# Side-chain swaps in a minibinder against a bacterial DUF2750 domain-containing protein

The target was a bacterial DUF2750 domain-containing protein: MLLDRATCDANHRRFIERVVEKEMVWYLSHPAGVANSVSNDDEETTVLMFWSDRAYATRARSNGFEDYEETSMDLFDFLFRWLPGMSEDGVLAGTNWTGDLIGVECDPFELREEIESEMPVELQQNHKDRYDALNK

The starting minibinder: RRRLFERYRTEDHEIFYFLVEDENGIIRMYKVAIPLELIEEYGLSEDEAFAFAEEIVEELARR

A model of the two together, with the target as the first chain:
């Protein structure tokens, strides 16, 4: 099957919508590592992969991650603990990549902005309150 | 605090990636490359090379 730009963009849009809806982000972890790839544009740039649904992460296991475990984090942790560090470290985010590990590579700062722009006001306030409580 | 993220060998180095939570709770990724020549020269076991990489990461995380 040929994957085109439109399919990758649709998978990315679904990631944004579903992580806001479910308030949860999935990745693949192993005691020896976290599932990652290299950027198609720069072989020195690491891409960490994330999925909106457990089943999508499960399908990605078949391409070299069979020993990895589907693992979730809440959306707050993703936005405030993972993406900021990835931005500082020059690490990209892959969103809802297929089992062939093909998809959109996101700048972590832009990804956070996209997600936050879809969040209802109540959720934004909840995150702000939680952030303020941790940073007093 | 420190979590080994990935460990592999290239032609001339052993590469370690660590995920480290900083004092603000932010997850950072650190890369340590140890020359295979050095590992063989000092006869470092797998556990000894790992311990050495951890010491380096501790220094890097201290700034």
């Amino acid at each position: 099957m040929l994957l085109d730009r439109a399919t990758c963009d649709a998978n990315h849009r679904r990631f944004i919508e579903r992580v806001v809806e479910k308030e949860m982000v999935w990745y693949l972890s192993h005691p020896a590592g976290v599932a990652n790839s290299v950027s198609n544009d720069d072989e020195e740039t690491t891409v960490l992969m994330f999925w909106s649904d457990r089943a999508y992460a499960t399908r990605a296991r078949s391409n070299g991650f069979e020993d990895y475990e589907e693992t979730s984090m809440d959306l707050f942790d993703f936005l405030f603990r993972w993406l900021p560090g990835m931005s500082e470290d020059g690490v990209l985010a892959g969103t809802n990549w297929t089992g062939d590990l093909i998809g959109v590579e996101c700048d972590p700062f832009e990804l956070r902005e996209e997600i936050e722009s879809e969040m209802p006001v109540e959720l934004q306030q909840n995150h702000k309150d939680r952030y303020d409580a941790l940073n007093k | 605090r420190r979590r080994l993220f990935e460990r592999y060998r290239t032609e001339d180095h052993e590469i370690f990636y660590f995920l480290v939570e900083d004092e603000n709770g932010i997850i950072r990724m650190y890369k340590v490359a140890i020359p295979l020549e050095l590992i063989e020269e000092y006869g470092l076991s797998e556990d000894e090379a790992f311990a050495f990489a951890e010491e380096i990461v501790e220094e890097l995380a201290r700034r």

Every structure and outcome below came from a structural model, so treat them as plausible predictions that no measurement has checked.

## The binder's strands and second helix

Round 1 swapped Leu4→Val in the binder's first strand and Tyr17→Lys in its second. The starting design could not be placed reliably on the target, so the old contacts were unknown. Next to that design, the variant was predicted to bind better, and it became the incumbent, the design to beat. Lys17 hydrogen-bonded to target Thr46, while Val4 only grazed target Ala32 and Gly33. A flexible donor may suit that polar spot, though neither swap was tested alone.

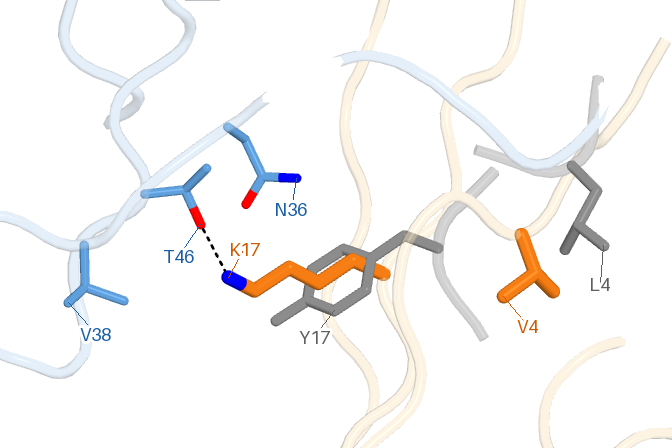
Leu4→Val and Tyr17→Lys near target Asn36, Val38 and Thr46, with old side chains gray, new ones orange and target residues blue. In every panel, a dashed line is a polar contact in that particular model; the discussion ignores those that don't recur across predictions.

Round 2 tried Ala51→Arg and Leu60→Arg in the binder's second helix, where neither residue kept any contact with the target. The pair made no real difference to modelled complex formation, and the incumbent stayed. The arginines found no lasting partners either, probably because both positions lay outside the interface.

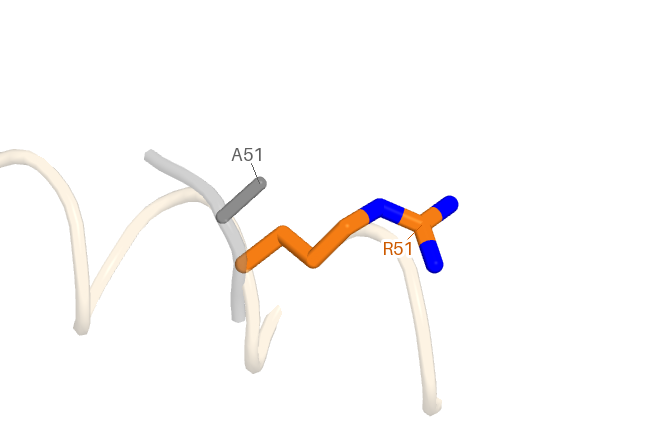
Ala51→Arg, with no target residue near enough to draw.

Round 3 made Arg3→Met and Val4→Ile in the first strand. Arg3 had hydrogen-bonded to the backbone of target His30, and Val4 had brushed target Ala32 and Gly33. Predicted binding stayed about level, so neither swap was kept. Met3 lay against target Gly33 and Val34, Ile4 remained marginal, and binder Arg28 lost its salt bridge to target Glu88. The new packing may have offset the lost polar contacts.

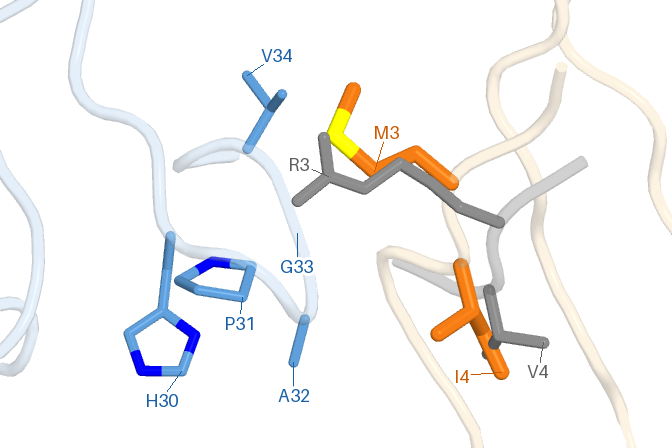
Arg3→Met and Val4→Ile beside the target loop from His30 to Val34.

## The target loop around Gly33

Round 4 combined Phe5→His, Glu21→Gln and Lys31→Arg, one in each strand. Phe5 had rested on target Gly33 and Asn36, Glu21 had formed a salt bridge with target Arg81, and Lys31 had just reached target Glu44. Compared with the incumbent, this variant was expected to bind worse, and it was dropped. It had no dependable placement. A more polar ring or the missing negative charge could have been responsible.

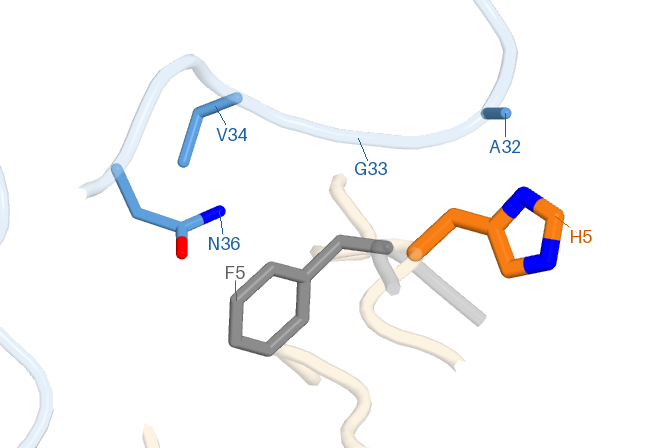
Phe5→His with target Ala32, Gly33, Val34 and Asn36.

Round 5 paired Phe5→Asn with Arg28→Val. Phe5 had covered target Gly33 and Asn36, while Arg28, in the third strand, had made salt bridges with target Glu88 and Asp89. The computed consequence was a large loss in complex formation, and the incumbent stood. The model could no longer dock the binder convincingly, plausibly because an aromatic surface and a charge pairing vanished together.

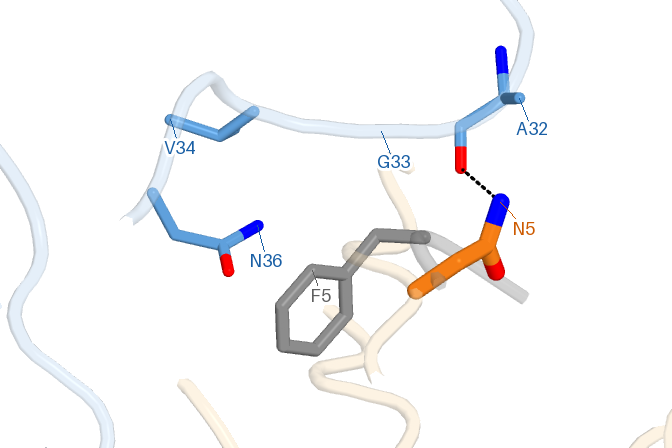
Phe5→Asn beside target Ala32, Gly33, Val34 and Asn36.

## The third strand and the target helix

Round 6 introduced Ile27→Asn and Arg28→Glu. Ile27 had packed against target Arg81 and Trp82 and shared a backbone hydrogen bond with that arginine, while Arg28 had paired with target Glu88 and Asp89. Predicted binding dropped sharply, and both swaps were discarded. No reliable complex emerged. Asparagine likely offered too little nonpolar surface, and glutamate would have faced two like charges.

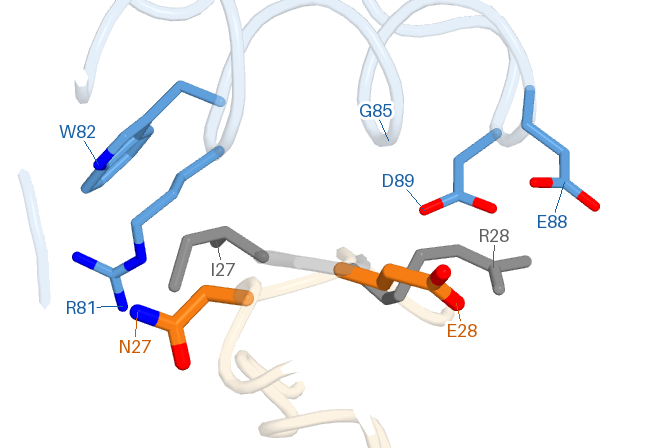
Ile27→Asn and Arg28→Glu laid onto the incumbent's pose, with target Arg81, Trp82, Glu88 and Asp89.

Round 7 tested Phe5→Leu with Met29→Phe. Phe5 had sat on target Gly33 and Asn36. Met29, in the third strand, had touched target Thr46 and Val91, with a hydrogen bond from its backbone to target Asp89. The variant was predicted to bind about as well as the incumbent and was not adopted. Leu5 touched target Val34, while Phe29 kept the backbone bond and leaned on target Asp89 and Val91. Binder Arg28 stopped packing against target Glu88. The swaps may have been individually neutral or may have cancelled out.

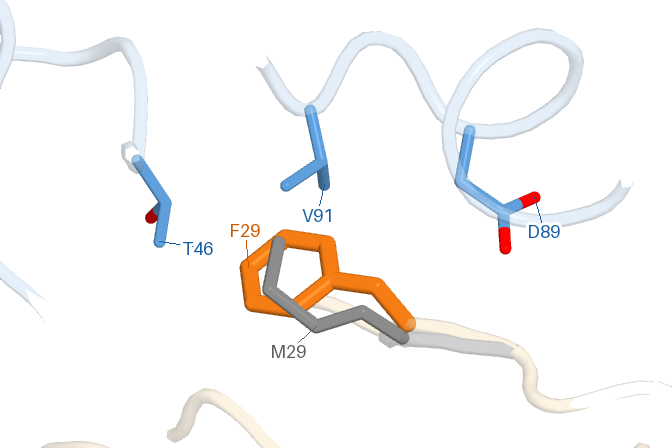
Met29→Phe with target Thr46, Asp89 and Val91.

Round 8 made Glu6→Arg in the first strand and Ile27→Arg in the third. Glu6 had skimmed target Asn36, and Ile27 had lain against target Arg81 and Trp82. For modelled complex formation this meant a large loss, so neither was kept. The binder had no trustworthy pose. A positive charge beside target Arg81 was a likely problem, although Arg6 could also have contributed.

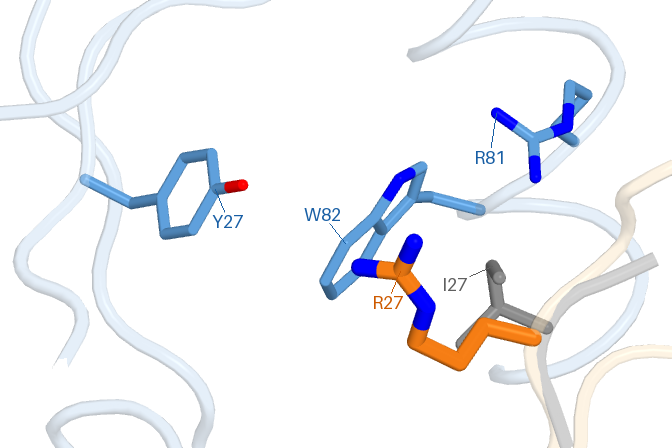
Ile27→Arg overlaid on the incumbent's pose, near target Tyr27, Arg81 and Trp82.

Round 9 swapped two neighbours, Ile26→Trp and Ile27→Glu. Ile26 had made only glancing contact with target Phe80, Arg81 and Gly85, whereas Ile27 had nestled against target Arg81 and Trp82. Expected binding fell steeply, and the incumbent remained. The variant could not be placed with confidence. Neutral polar, positive and negative replacements for Ile27 had now all accompanied large losses, suggesting a need for hydrophobic packing, though each came with another swap.

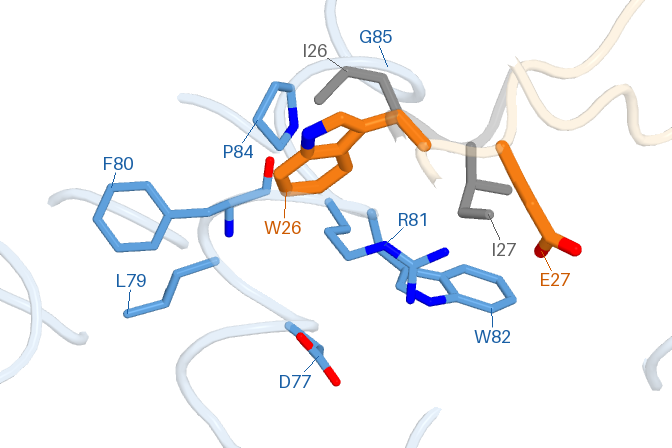
Ile26→Trp and Ile27→Glu laid onto the incumbent's pose, with target Phe80, Arg81, Trp82, Pro84 and Gly85.

Round 10 tried Leu19→Val in the second strand and Gly25→Glu in the third. Leu19 had touched target Val34, and the Gly25 backbone had hydrogen-bonded to target Arg81. Against the incumbent, the variant was predicted to bind worse and was set aside. Its position on the target was uncertain. Valine has a shorter reach, and glutamate may not tolerate a backbone shape open to glycine.

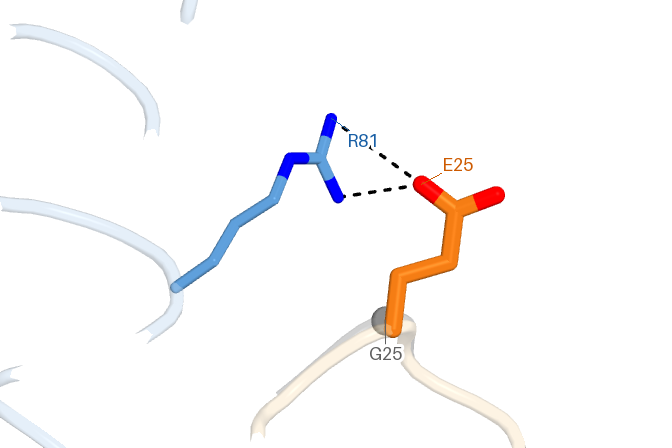
Gly25→Glu beside target Arg81.

## The patch around target Leu48 and Trp82

Round 11 combined Glu6→Ser with Met29→Phe. Glu6 had only grazed target Asn36, while Met29 had rested on target Thr46 and Val91. The result was a large predicted gain in complex formation, and this variant became the incumbent.

Phe29 kept the backbone bond to target Asp89 and settled among target Leu48, Trp82, Gly85, Met86, Asp89 and Val91. Binder Phe5 also reached target Leu48, and its backbone gained hydrogen bonds to target Val34 and Asn36. Ser6 hardly touched the target, and binder Leu19 left target Val34. Since Met29→Phe had brought no gain alongside Leu5 in round 7, the two rings may have worked together on this largely hydrophobic patch. A contribution from Ser6 could not be excluded.

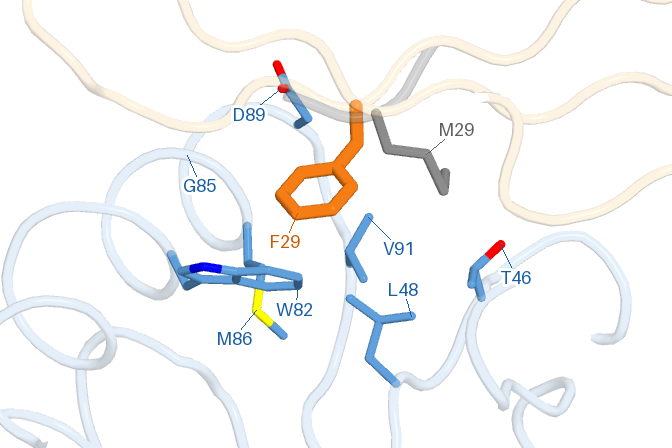
Met29→Phe among target Thr46, Leu48, Trp82, Gly85, Met86, Asp89 and Val91.

Round 12 made Arg3→Gln, Phe29→Leu and Leu60→Arg. Arg3 had hydrogen-bonded to target Ser29, His30 and Gly33, Phe29 had filled the hydrophobic patch, and Leu60 had no steady partner. Modelled binding dropped, and the incumbent held. Gln3 bonded to the backbone of target Pro31, while Leu29 packed only against target Thr46 and Val91. Binder Phe5 lost target Leu48 and its backbone bond to target Val34. Leucine was probably too small to stand in for the ring.

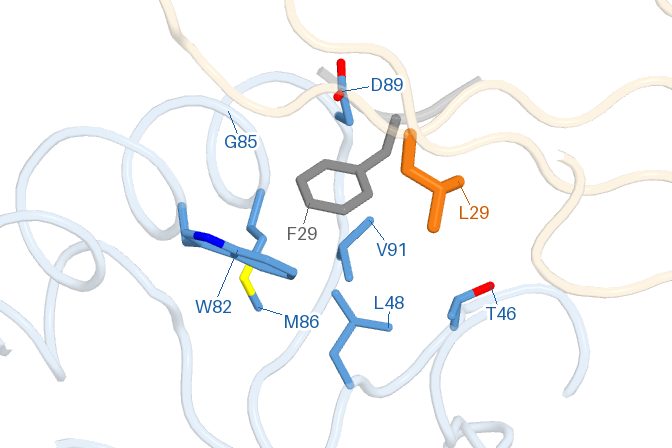
Phe29→Leu with target Thr46, Leu48, Trp82, Met86 and Val91.

Round 13 repeated Arg3→Gln and Phe29→Leu, at the target's loop and hydrophobic patch respectively, and added Leu38→Tyr at a noncontacting position in the binder's first helix. This variant was computed to bind worse than the incumbent and was not kept. Neither Gln3 nor Tyr38 held a contact. Leu29 again retreated to target Thr46 and Val91, and binder Phe5 lost its backbone hydrogen bonds, supporting a link between binder positions 5 and 29.

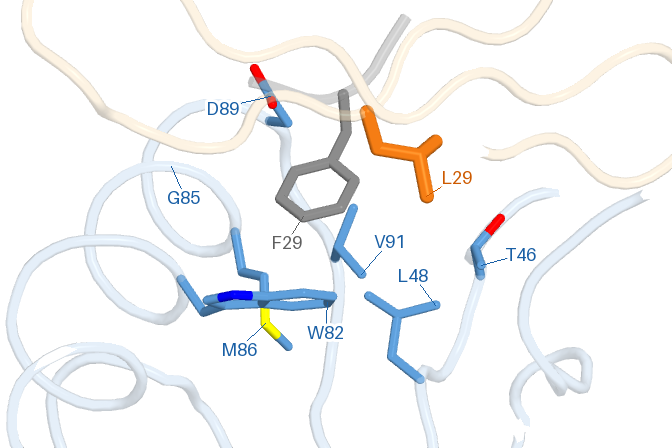
Phe29→Leu amid target Leu48, Trp82, Gly85, Asp89 and Val91.

## The polar rim and the core beside it

Round 14 brought Lys17→Tyr, Leu19→Asn and Lys31→Met. Lys17 had hydrogen-bonded to target Thr46, Leu19 had touched target Trp82, and Lys31 had formed a salt bridge with target Glu44. The predicted effect on complex formation was a large loss, and all three were dropped. No credible pose remained. Removing two positive charges and a hydrophobic contact could explain that, but their shares could not be separated.

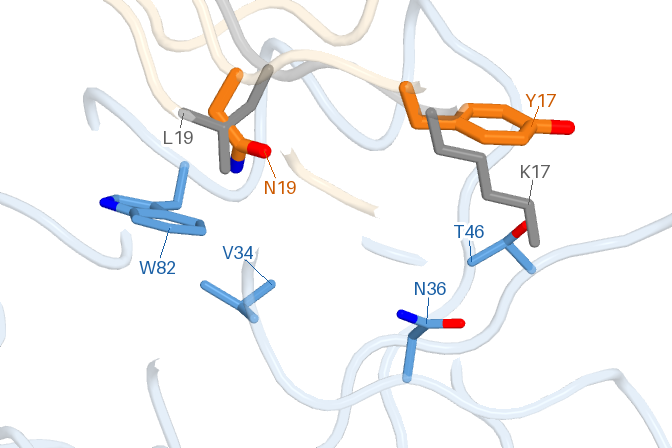
Lys17→Tyr and Leu19→Asn with target Val34, Asn36, Thr46 and Trp82.

Round 15 paired Glu21→Phe with Asn24→His. Glu21 had made the salt bridge to target Arg81, while Asn24 sat in a binder loop without a lasting contact. Computed binding fell sharply, leaving the incumbent in place. Both new residues merely brushed target Arg81. Binder Ile26 gained contact with target Pro84, but Phe29 lost target Trp82 and Phe5 lost its bond to target Asn36. The salt bridge may have helped seat the core, consistent with the loss in round 4.

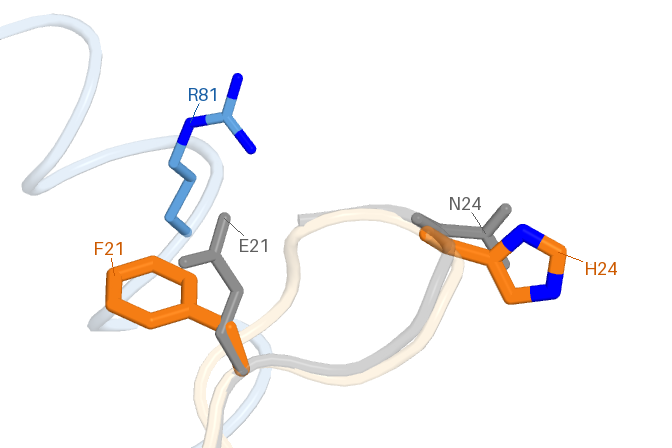
Glu21→Phe and Asn24→His near target Arg81.

Round 16 tested Phe5→Ser, Arg28→Gln and Phe29→Leu. Phe5 had spanned target Gly33, Val34, Asn36, Thr46 and Leu48, Arg28 had paired with target Asp89, and Phe29 had occupied the hydrophobic patch. Next to the incumbent, the variant was predicted to bind far worse, and it was discarded. The model found no convincing arrangement, likely because both rings and a salt bridge went at once.

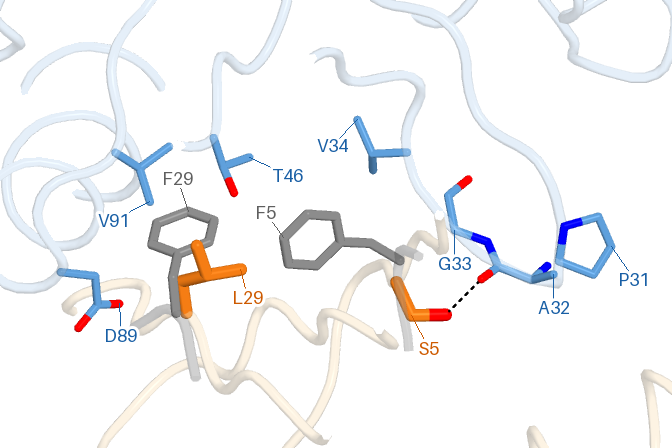
Phe5→Ser and Phe29→Leu with target Gly33, Val34, Thr46, Asp89 and Val91.

Round 17 combined Arg3→Gln, Lys31→Arg and Leu60→Arg. Arg3 had bonded to target Ser29, His30 and Gly33, Lys31 had paired with target Glu44, and Leu60 had no steady contact. Modelled complex formation showed a gain, making this the new incumbent.

Gln3 only skimmed the target loop, Arg31 lay against target Glu44, and binder Lys17 added a hydrogen bond to target Asn36. Binder Phe5 lost its own bond to that asparagine, and Phe29 stopped packing against target Asp89. These contacts did not clearly explain the gain. Round 12 had shared Gln3 and Arg60, however, which pointed to Leu29 as the likely liability there.

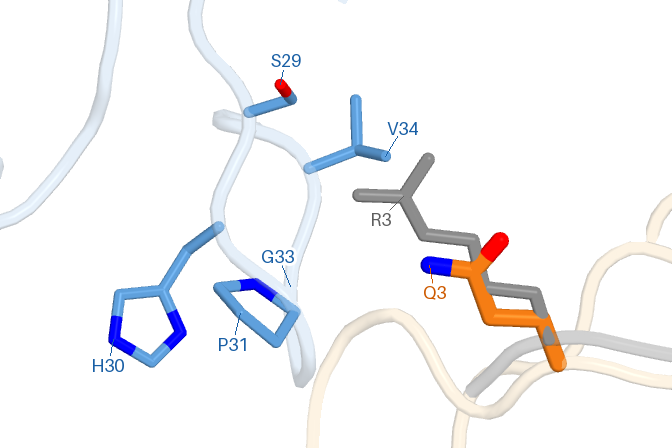
Arg3→Gln beside target Ser29, His30, Pro31, Gly33 and Val34.

Round 18 tried Asn24→Lys, Phe29→Leu and Glu55→Arg. Asn24 in the loop and Glu55 in the second helix had no stable contacts, while Phe29 had touched target Leu48, Trp82, Gly85, Met86 and Val91. Predicted binding dropped steeply, and the incumbent stayed. Lys24 and Arg55 found no partners, Leu29 fell back to target Thr46 and Val91, and binder Phe5 lost its backbone bond to target Val34. The missing ring was again the likeliest cause, though the charge changes may have added to it.

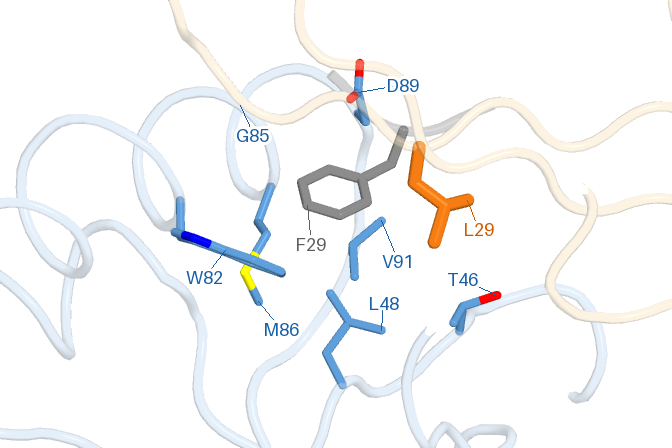
Phe29→Leu beside target Thr46, Leu48, Trp82, Gly85, Met86 and Val91.

## The whole interface

The best design came from round 17 and was predicted to bind far better than the start, in a confidently modelled complex. It carried Arg3→Gln, Leu4→Val, Glu6→Ser, Tyr17→Lys, Met29→Phe, Lys31→Arg and Leu60→Arg.

Its sequence: RRQVFSRYRTEDHEIFKFLVEDENGIIRFYRVAIPLELIEEYGLSEDEAFAFAEEIVEERARR

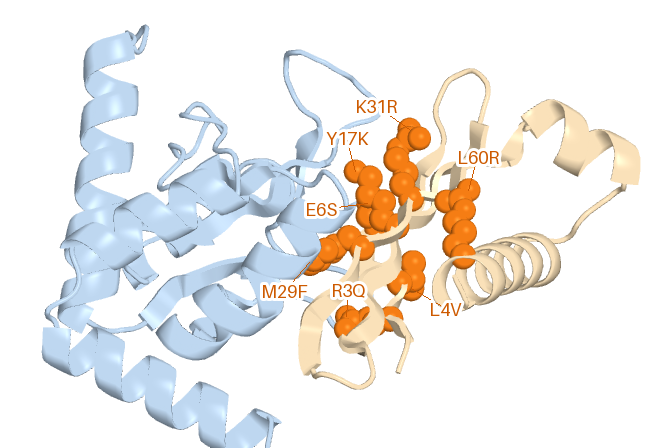
The final complex, with the target pale blue, the binder pale orange and side chains that differ from the start as orange spheres.

The predictions favored phenylalanine at binder positions 5 and 29, one lying along the target's Gly33 loop and the other filling the patch around target Leu48, Trp82 and Met86. They also favored hydrophobic Ile27 against target Arg81 and Trp82, with Gly25 nearby making a backbone hydrogen bond. Around that core, the preferred binder residues were polar partners: Lys17 for target Asn36 and Thr46, acidic Glu21 for target Arg81, Arg28 for target Asp89, and a basic residue at 31 beside target Glu44.

Because swaps always came in groups, these preferences remain inferences. The predictions argued against leucine at binder position 29, polar residues at 5 or 27, and removing the charges at 21 and 28. The tested positions on the binder's helices offered no steady contact to build on.